# Mutating a minibinder against TsaE

The target is the tRNA threonylcarbamoyladenosine biosynthesis protein TsaE from Verrucomicrobiota, or possibly one domain of it: MDFEGAARRLRAGFVSSSAAEASGFAADFARTLPADFAISLSGDLGTGKTNFVKGIARGLGITETVKSPSFNIFCVYEIPGGGRLAHIDAYRLSSPEAFDNLLVDEVAPPPRILCVEWPEAVEPALPEIGARLKFSIGADGRHCVKLVD

The starting design is a helical minibinder of 92 residues: SMIEELLELIKDWITPTELKVIELNLRFAEEMGDENFGEVLSVMAEALKDFIEEGKSKEEIIKKAREEYGDVVAEDMLEFIEDILEKMEERR

The predicted pose of the binder on its target:
Amino acid sequence: MDFEGAARRLRAGFVSSSAAEASGFAADFARTLPADFAISLSGDLGTGKTNFVKGIARGLGITETVKSPSFNIFCVYEIPGGGRLAHIDAYRLSSPEAFDNLLVDEVAPPPRILCVEWPEAVEPALPEIGARLKFSIGADGRHCVKLVD
Amino acid sequence: SMIEELLELIKDWITPTELKVIELNLRFAEEMGDENFGEVLSVMAEALKDFIEEGKSKEEIIKKAREEYGDVVAEDMLEFIEDILEKMEERR
């Protein structure tokens, strides 16, 4: 699967029946990404944002356990072969200035993969976003991930 | 400051990048004015010294901290401490 194929599936709305199915797609998607890429993940609590990032990390070859950046605002992981994954939970950030103060470029300089959960309050401070993903749960209880521009 | 003292304790155990990420997360928590931040720093100092000076395992240290300070230090704060100890164990 190439990036354009993954993007088409995401634009149509990728519906999954399990966490494993969603993270498996995320891993396949991650293998298509250029070295410098940013992803925003929006959606309510429990809709699968962190599970998708776990899949991305797996697709990048990261073997470390990826956890929600709970007390942490962000976590950084080394990518085998070069670069870093920065995983940010912006839920507690109230402004673009708060994001700037994290100084992400010091610990994950480009080229890097950036994943930002809860991007809404910090949107003006984010770098160019290559994929904006919206997470939802349908009436049938299945999780959906949709690429929105 | 207490944050600087903690970073000095661990700087030789982890990478400079890991150290900087820890610093940035701690300074954000300080700026947010988290109610128990001073107590979290004290628990963290004790945990780091138990690892470095007494040679205790990560599991032993976190079990003690949860039992003794669980009313004050939230589970996500314990997870932060555990992640630091894990990085230090990987170095050793």
């Amino acid at each position: 699967m190439d990036f354009e194929g993954a993007a088409r599936r995401l634009r149509a709305g990728f519906v999954s029946s399990s966490a494993a199915e969603a993270s498996g797609f995320a891993a396949d998607f991650a293998r298509t990404l250029p070295a410098d890429f940013a992803i925003s993940l929006s959606g309510d609590l429990g809709t699968g944002k962190t599970n998708f990032v776990k899949g991305i990390a797996r697709g990048l070859g990261i073997t470390e356990t990826v956890k929600s950046p709970s007390f942490n605002i962000f976590c950084v992981y080394e990518i085998p072969g070069g670069g870093r994954l920065a995983h940010i939970d912006a839920y507690r950030l109230s402004s673009p200035e708060a994001f700037d103060n994290l100084l992400v470029d010091e610990v994950a300089p480009p080229p890097r993969i950036l994943c930002v959960e809860w991007p809404e309050a910090v949107e003006p401070a984010l770098p160019e976003i290559g994929a904006r993903l919206k997470f939802s749960i349908g009436a049938d209880g299945r999780h959906c991930v949709k690429l929105v521009d | 400051s207490m944050i600087e003292e903690l970073l000095e304790l661990i700087k030789d155990w982890i990478t400079p990048t890991e150290l900087k990420v820890i610093e940035l997360n701690l300074r954000f928590a300080e700026e947010m004015g988290d109610e128990n931040f001073g107590e979290v720093l004290s628990v963290m100092a004790e945990a780091l010294k138990d690892f470095i000076e007494e040679g205790k395992s990560k599991e032993e240290i976190i079990k003690k901290a949860r039992e003794e300070y669980g009313d004050v230090v939230a589970e996500d704060m314990l997870e932060f401490i555990e992640d630091i100890l894990e990085k230090m164990e990987e170095r050793r």

The site spans a target loop carrying Phe71, Asn72 and Ile73, a strand surface with Phe74 and Val76, and an adjoining patch of Leu102, Leu103 and Val107. It also includes charged residues such as Lys67, Arg84, Arg92 and Glu106. The starting binder meets it with helices 2 and 5. All structures and binding effects here are computed, and however plausible, none has been measured.

Each variant mutates the incumbent, the best binder design up to that point.

## 1. Tryptophan 13 to glycine

Changing tryptophan 13 to glycine is predicted to be tolerated, with no clear gain, so the starting design stays. Neither residue makes a lasting contact with the target from this position in helix 1, which may be why so large a side chain is dispensable. Elsewhere, binder Asp76 gains a hydrogen bond to the backbone of target Phe71.

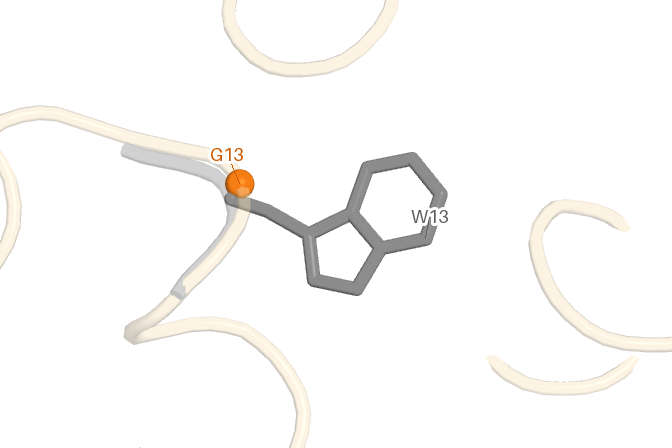
Tryptophan 13 to glycine, with the old side chain gray and the new residue orange; target residues, otherwise blue, are too distant to appear. These views use one predicted model apiece and draw its polar contacts as dashes; the discussion ignores those that don't recur across predictions.

## 2. Positions 21 and 79

With valine 21 to phenylalanine and glutamate 79 to aspartate, the variant scores far below the incumbent. Val21 sits against target Phe74, Val76 and Val107, whereas Glu79 only grazes target Ser70. The variant cannot be placed reliably on the target. Crowding by the new ring is a reasonable guess, though the mutations are not tested apart.

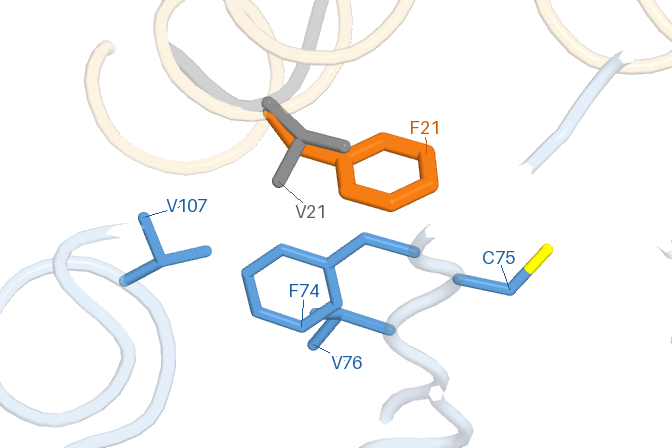
Valine 21 to phenylalanine, with target Phe74, Cys75, Val76 and Val107.

## 3. Positions 21, 25 and 28

Combining valine 21 to alanine, asparagine 25 to serine and phenylalanine 28 to proline is predicted to be severely damaging. In the incumbent, Asn25 hydrogen-bonds to target Asn72 and the backbone of Ile73 and Phe74, while Phe28 rests on target Ile73, Arg92 and Leu93. No dependable complex emerges. All three side chains shrink, and proline may also distort helix 2.

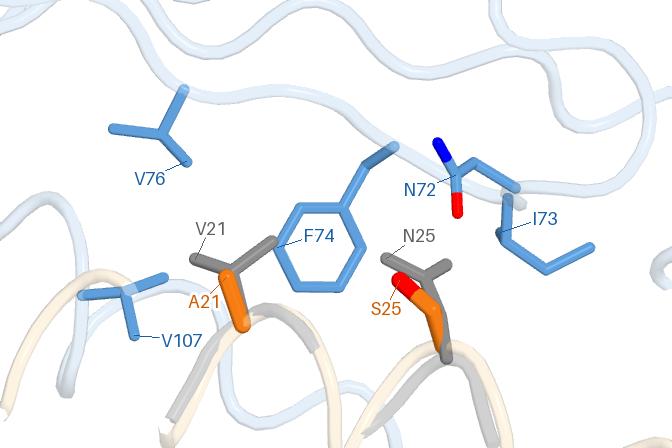
Asparagine 25 to serine and valine 21 to alanine, overlaid on the earlier pose near target Asn72, Ile73, Phe74 and Val76.

## 4. Positions 17 and 32

The modelled interaction gets stronger with threonine 17 to methionine and methionine 32 to glutamate, and this variant becomes the incumbent. Thr17 hydrogen-bonds to target Arg84 and touches Val107; the longer Met17 instead lies across target Val76, Glu78 and Arg84. Where Met32 merely brushes target Arg92, Glu32 forms a salt bridge with it.

Binder Phe28 also trades target Arg92 for Leu102, and binder Asn25 adds packing against target Phe74. The gain could come from the charge pair, the new packing or both.

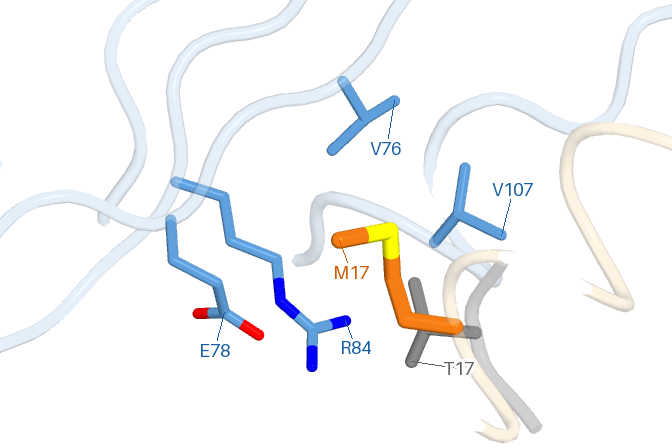
Threonine 17 to methionine, with target Val76, Glu78, Arg84 and Val107.

## 5. Positions 17 and 83

Returning methionine 17 to threonine while changing aspartate 83 to serine is expected to give a much weaker binder. Thr17 recovers its hydrogen bond to target Arg84 but does not reach Val76 or Glu78. On helix 5, the neutral Ser83 gives up the salt bridge to target Lys67. Either loss could matter.

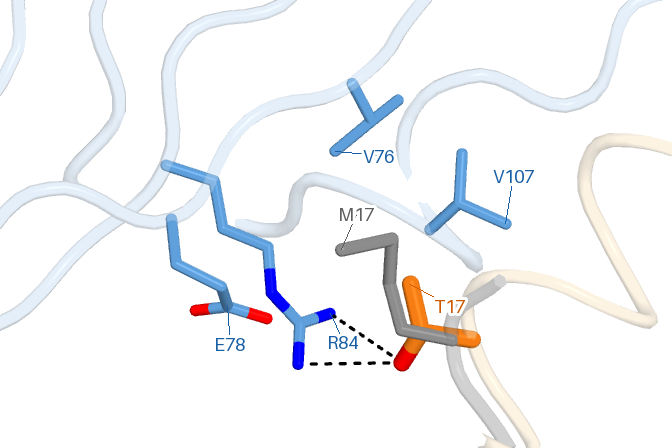
Methionine 17 to threonine, beside target Val76, Glu78, Arg84 and Val107.

## 6. Positions 17, 29 and 80

This variant carries methionine 17 to glutamine, alanine 29 to leucine and phenylalanine 80 to arginine, and scores far below the incumbent. Like threonine, Gln17 hydrogen-bonds to target Arg84 without covering Val76 and Glu78. Leu29 still touches target Phe71, and Arg80 keeps contact with target Phe71 and Asn72, even adding a hydrogen bond to the latter. The new polar contacts may be poor compensation for the nonpolar surface of methionine and phenylalanine.

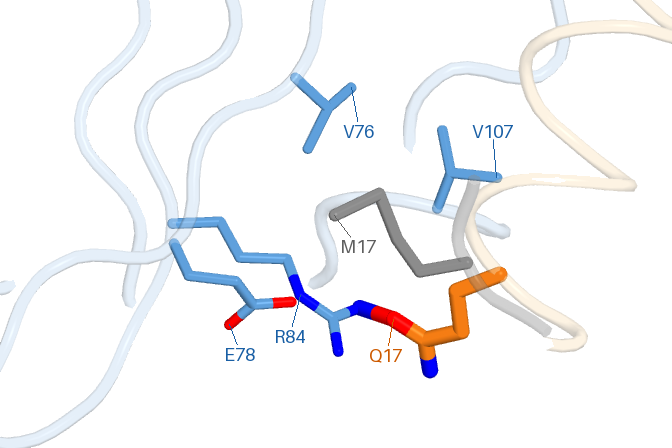
Methionine 17 to glutamine, with target Val76, Glu78, Arg84 and Val107.

## 7. Positions 20 and 24

Lysine 20 to histidine together with leucine 24 to methionine is predicted to be very damaging. Lys20 pairs with target Glu106 and leans on Val107, while Leu24 fits against target Phe74, Leu103 and Val107. The variant's binding mode is uncertain, but histidine, shorter and mostly uncharged, would probably struggle to keep the salt bridge.

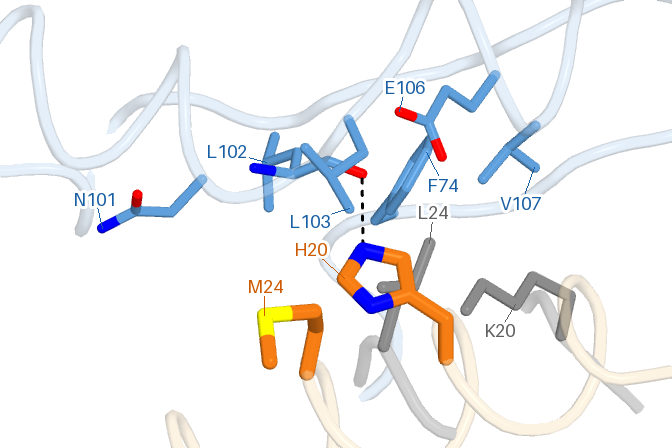
Lysine 20 to histidine and leucine 24 to methionine, near target Phe74, Leu103, Glu106 and Val107.

## 8. Aspartate 76 to leucine

Mutating aspartate 76 to leucine leaves the modelled interaction about the same, and the change is not kept. Both side chains lie against target Phe71, so the charge seems unnecessary here. Binder Glu79 gains contact with that ring as binder Ala29 loses it.

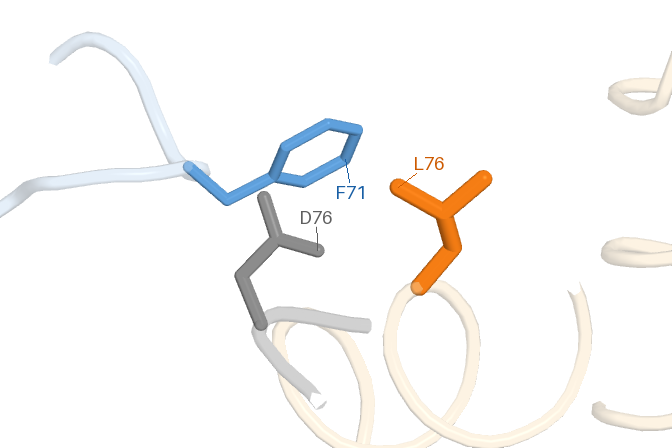
Aspartate 76 to leucine beside target Phe71, with the old binder overlaid on the new pose.

## 9. Positions 20, 25 and 83

With lysine 20 to phenylalanine, asparagine 25 to isoleucine and aspartate 83 to proline, the variant is expected to be a far weaker binder. It has no trustworthy docked structure. The new side chains cannot reproduce the salt bridges to target Glu106 and Lys67 or the hydrogen bonds of binder Asn25, and proline may disturb helix 5 as well.

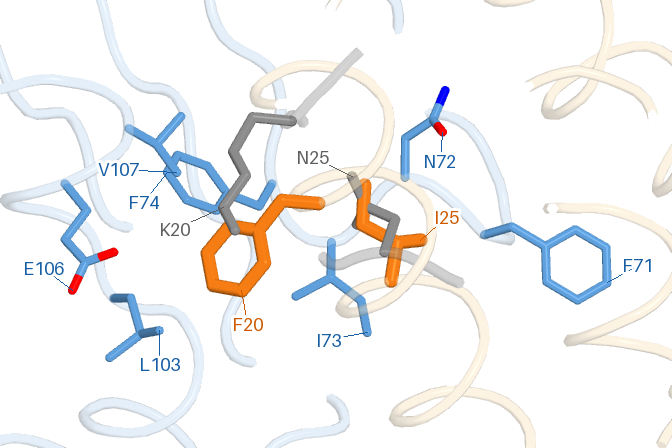
Asparagine 25 to isoleucine and lysine 20 to phenylalanine, with target Asn72, Ile73, Phe74 and Glu106.

## 10. Valine 40 to phenylalanine

Valine 40 to phenylalanine is predicted to be advantageous and is carried forward. From helix 3, valine makes no persistent contact with the target, but phenylalanine reaches target Phe71, joining the residues of helices 2 and 5 around that ring. As the only mutation, it earns the credit, probably by burying more of the target's aromatic surface.

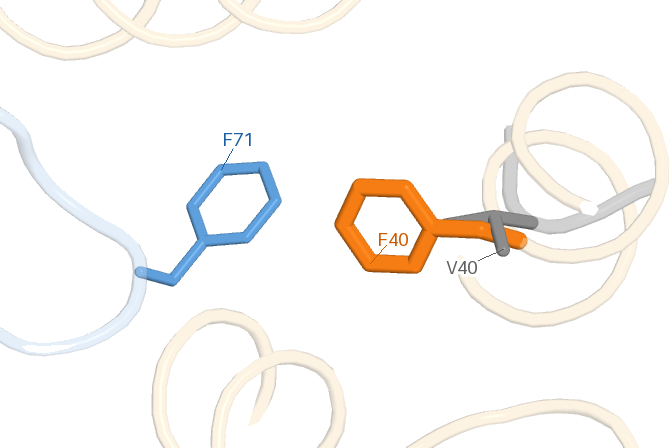
Valine 40 to phenylalanine, with target Phe71.

## 11. Positions 20 and 40

After lysine 20 to valine and phenylalanine 40 to tryptophan, the modelled interaction gets much weaker. With no reliable complex to inspect, the explanation rests on chemistry. Valine cannot pair with target Glu106, and tryptophan may be too large for the space beside target Phe71.

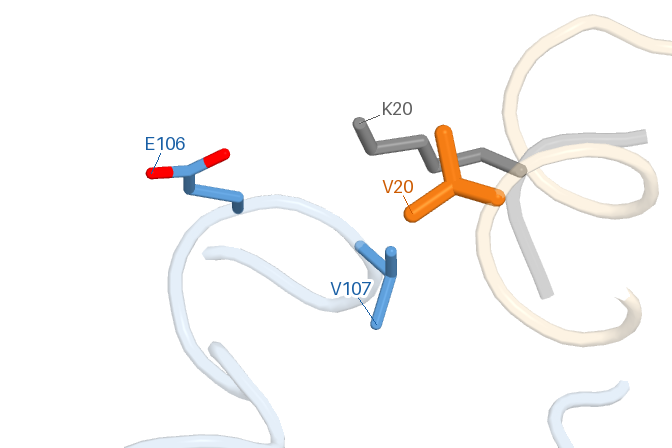
Lysine 20 to valine, with target Glu106 and Val107.

## 12. Positions 14, 20 and 44

The variant with isoleucine 14 to methionine, lysine 20 to arginine and methionine 44 to phenylalanine scores above the incumbent and replaces it. Arg20 preserves the salt bridge to target Glu106 and the contact with Val107, and now also packs against Glu106. Binder Glu86 gains a salt bridge to target Lys67.

Positions 14, in a loop, and 44, in helix 3, have no stable target contact before or after. Arginine's broad charged group is an appealing explanation, but these two could contribute through the binder's own packing.

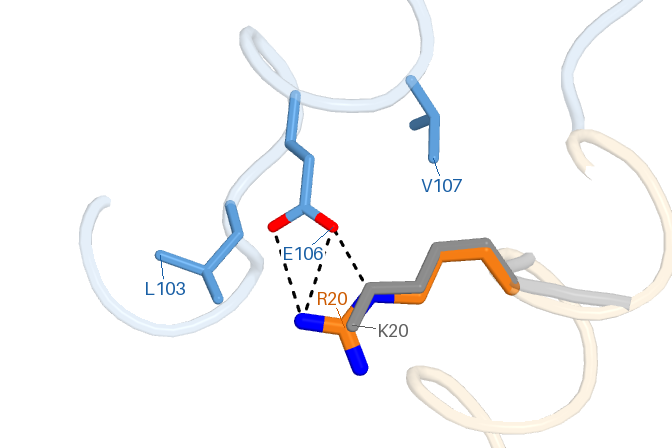
Lysine 20 to arginine, with target Leu103, Glu106 and Val107.

## 13. Arginine 20 to tryptophan

On its own, arginine 20 to tryptophan is predicted to be strongly damaging. Trp20 lies on target Leu103 and Val107, and the salt bridge to Glu106 disappears. Nearby contacts shift: binder Met17 exchanges target Glu78 for Val107, binder Val21 loses target Val76, and binder Leu24 and Phe28 pick up target Leu102 and Arg92, respectively. The added hydrophobic contact apparently cannot replace the charge pair, making this the cleanest evidence for a basic residue at position 20.

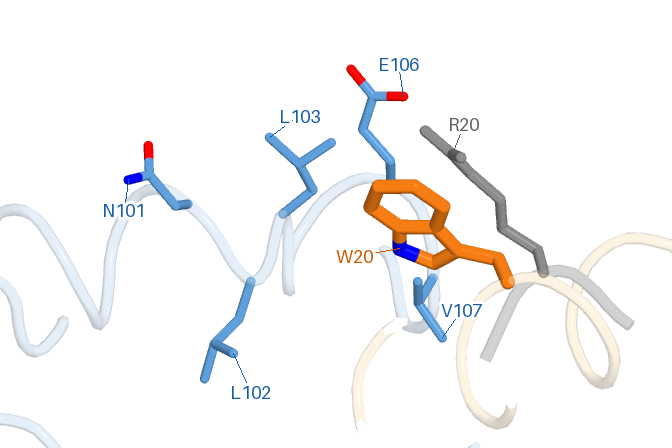
Arginine 20 to tryptophan, near target Leu102, Leu103, Glu106 and Val107.

## 14. Positions 21 and 25

Pairing valine 21 to methionine with asparagine 25 to tyrosine puts the variant far below the incumbent. Its position on the target is unresolved. The original residues sit a helical turn apart, both against target Phe74, and larger ones may hold helix 2 away from the strand while sacrificing the asparagine's hydrogen bonds.

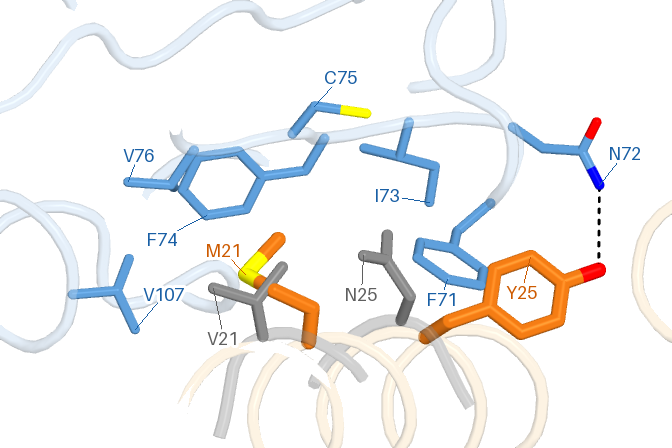
Valine 21 to methionine and asparagine 25 to tyrosine, with target Asn72, Ile73, Phe74 and Val76.

## 15. Positions 20, 32 and 40

Arginine 20 to tyrosine, glutamate 32 to arginine and phenylalanine 40 to tyrosine together give what is expected to be a much weaker binder. No convincing complex is modelled, and each mutation is suspect. Tyr20 removes the charge facing target Glu106, Arg32 brings a like charge toward target Arg92, and Tyr40 adds a hydroxyl to the ring that meets target Phe71.

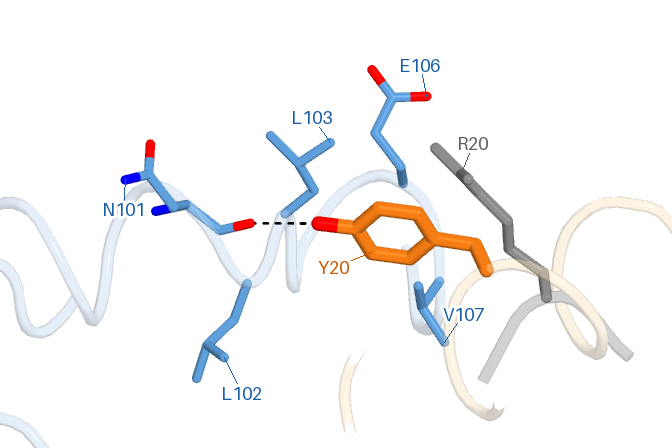
Arginine 20 to tyrosine, near target Leu103, Glu106 and Val107.

## 16. Positions 26 and 28

With leucine 26 to phenylalanine and phenylalanine 28 to arginine, the modelled interaction gets weaker. Leu26 rests against target Phe71, which Phe26 only skims. Arg28 keeps target Ile73 and Leu102 but loses Leu93. The salt bridge from binder Glu32 to target Arg92 also goes, perhaps disturbed by the new positive charge, as does the hydrogen bond from binder Asn25 to target Asn72. New packing, including binder Phe37 against target Phe71, does not appear to compensate.

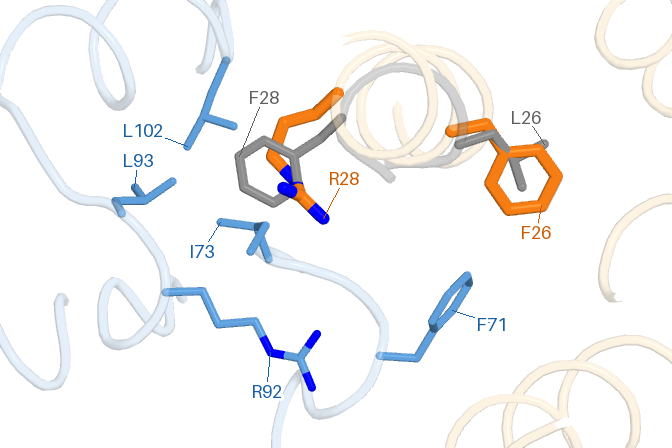
Phenylalanine 28 to arginine and leucine 26 to phenylalanine, with target Phe71, Ile73, Arg92, Leu93 and Leu102.

## 17. Positions 20, 25 and 76

Changing arginine 20 to tyrosine, asparagine 25 to leucine and aspartate 76 to methionine is predicted to be highly damaging. The new contacts cannot be read with confidence. Asp76 touches target Ser70 and Phe71, but its earlier tolerance of leucine shifts suspicion to the other mutations, which remove the partners of target Glu106 and the Ile73 and Phe74 backbone.

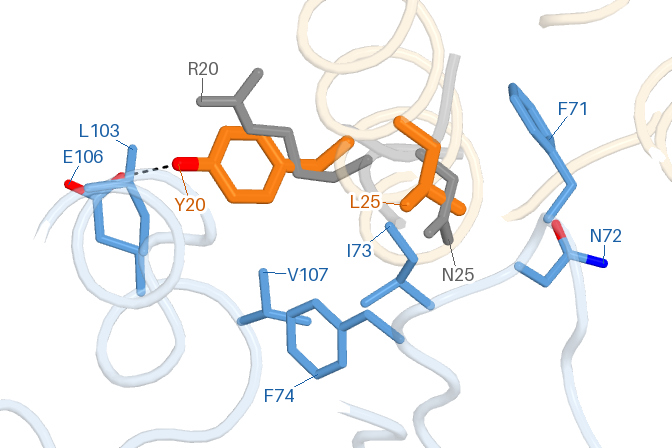
Asparagine 25 to leucine and arginine 20 to tyrosine, with target Asn72, Ile73, Phe74 and Glu106.

## 18. Positions 21, 25 and 32

A variant with valine 21 to methionine, asparagine 25 to glutamine and glutamate 32 to glutamine scores far below the incumbent. Met21 keeps target Phe74 and Val76 but swaps Val107 for Cys75. Gln25 still hydrogen-bonds to the backbone of target Phe74, though no longer to Asn72 or Ile73, suggesting that the amide's reach matters. The neutral Gln32 lets go of target Arg92. How the penalty divides among these changes is unclear.

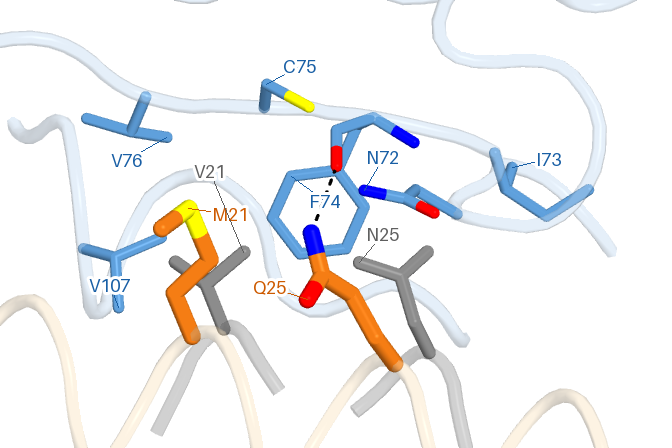
Asparagine 25 to glutamine and valine 21 to methionine, with target Asn72, Ile73, Phe74, Cys75, Val76 and Val107.

## The final design and what the target favors

The best design overall is variant 12: SMIEELLELIKDWMTPMELRVIELNLRFAEEEGDENFGEFLSVFAEALKDFIEEGKSKEEIIKKAREEYGDVVAEDMLEFIEDILEKMEERR

It carries Met17 and Glu32 from variant 4, Phe40 from variant 10, and its own Met14, Arg20 and Phe44. It scores far above the starting design, and its interface is predicted with confidence.

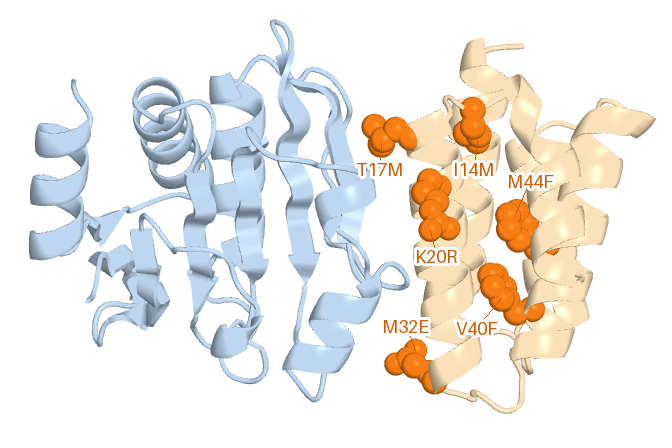
The final complex, with the target pale blue, the binder pale orange and side chains that differ from the start as orange spheres.

The predictions favor a closely fitted helix 2. At its center, a compact Val21 meets target Phe74, Val76 and Val107, and Asn25 offers a short amide to target Asn72 and the adjacent backbone. Nonpolar Met17, Leu24 and Phe28 extend this face. Support for these choices comes from contacts and combined mutations, so their individual weights are uncertain.

Around target Phe71, the models favor a largely hydrophobic enclosure of binder Leu26, Ala29, Phe40, Met77 and Phe80, with the benefit of Phe40 shown in isolation. Position 76 accepts either aspartate or leucine. Complementary charges complete the interface: most clearly arginine or lysine at 20 for target Glu106, along with glutamate at 32 for target Arg92 and acidic residues at 83 and 86 for target Lys67.

The predictions argue against losing the positive charge at 20. With less certainty about each separate cause, they also disfavor resizing Val21, replacing Asn25, removing the acids at 32 or 83, exchanging Phe28 or Phe80 for arginine, enlarging Phe40, and putting proline into the contacting helices.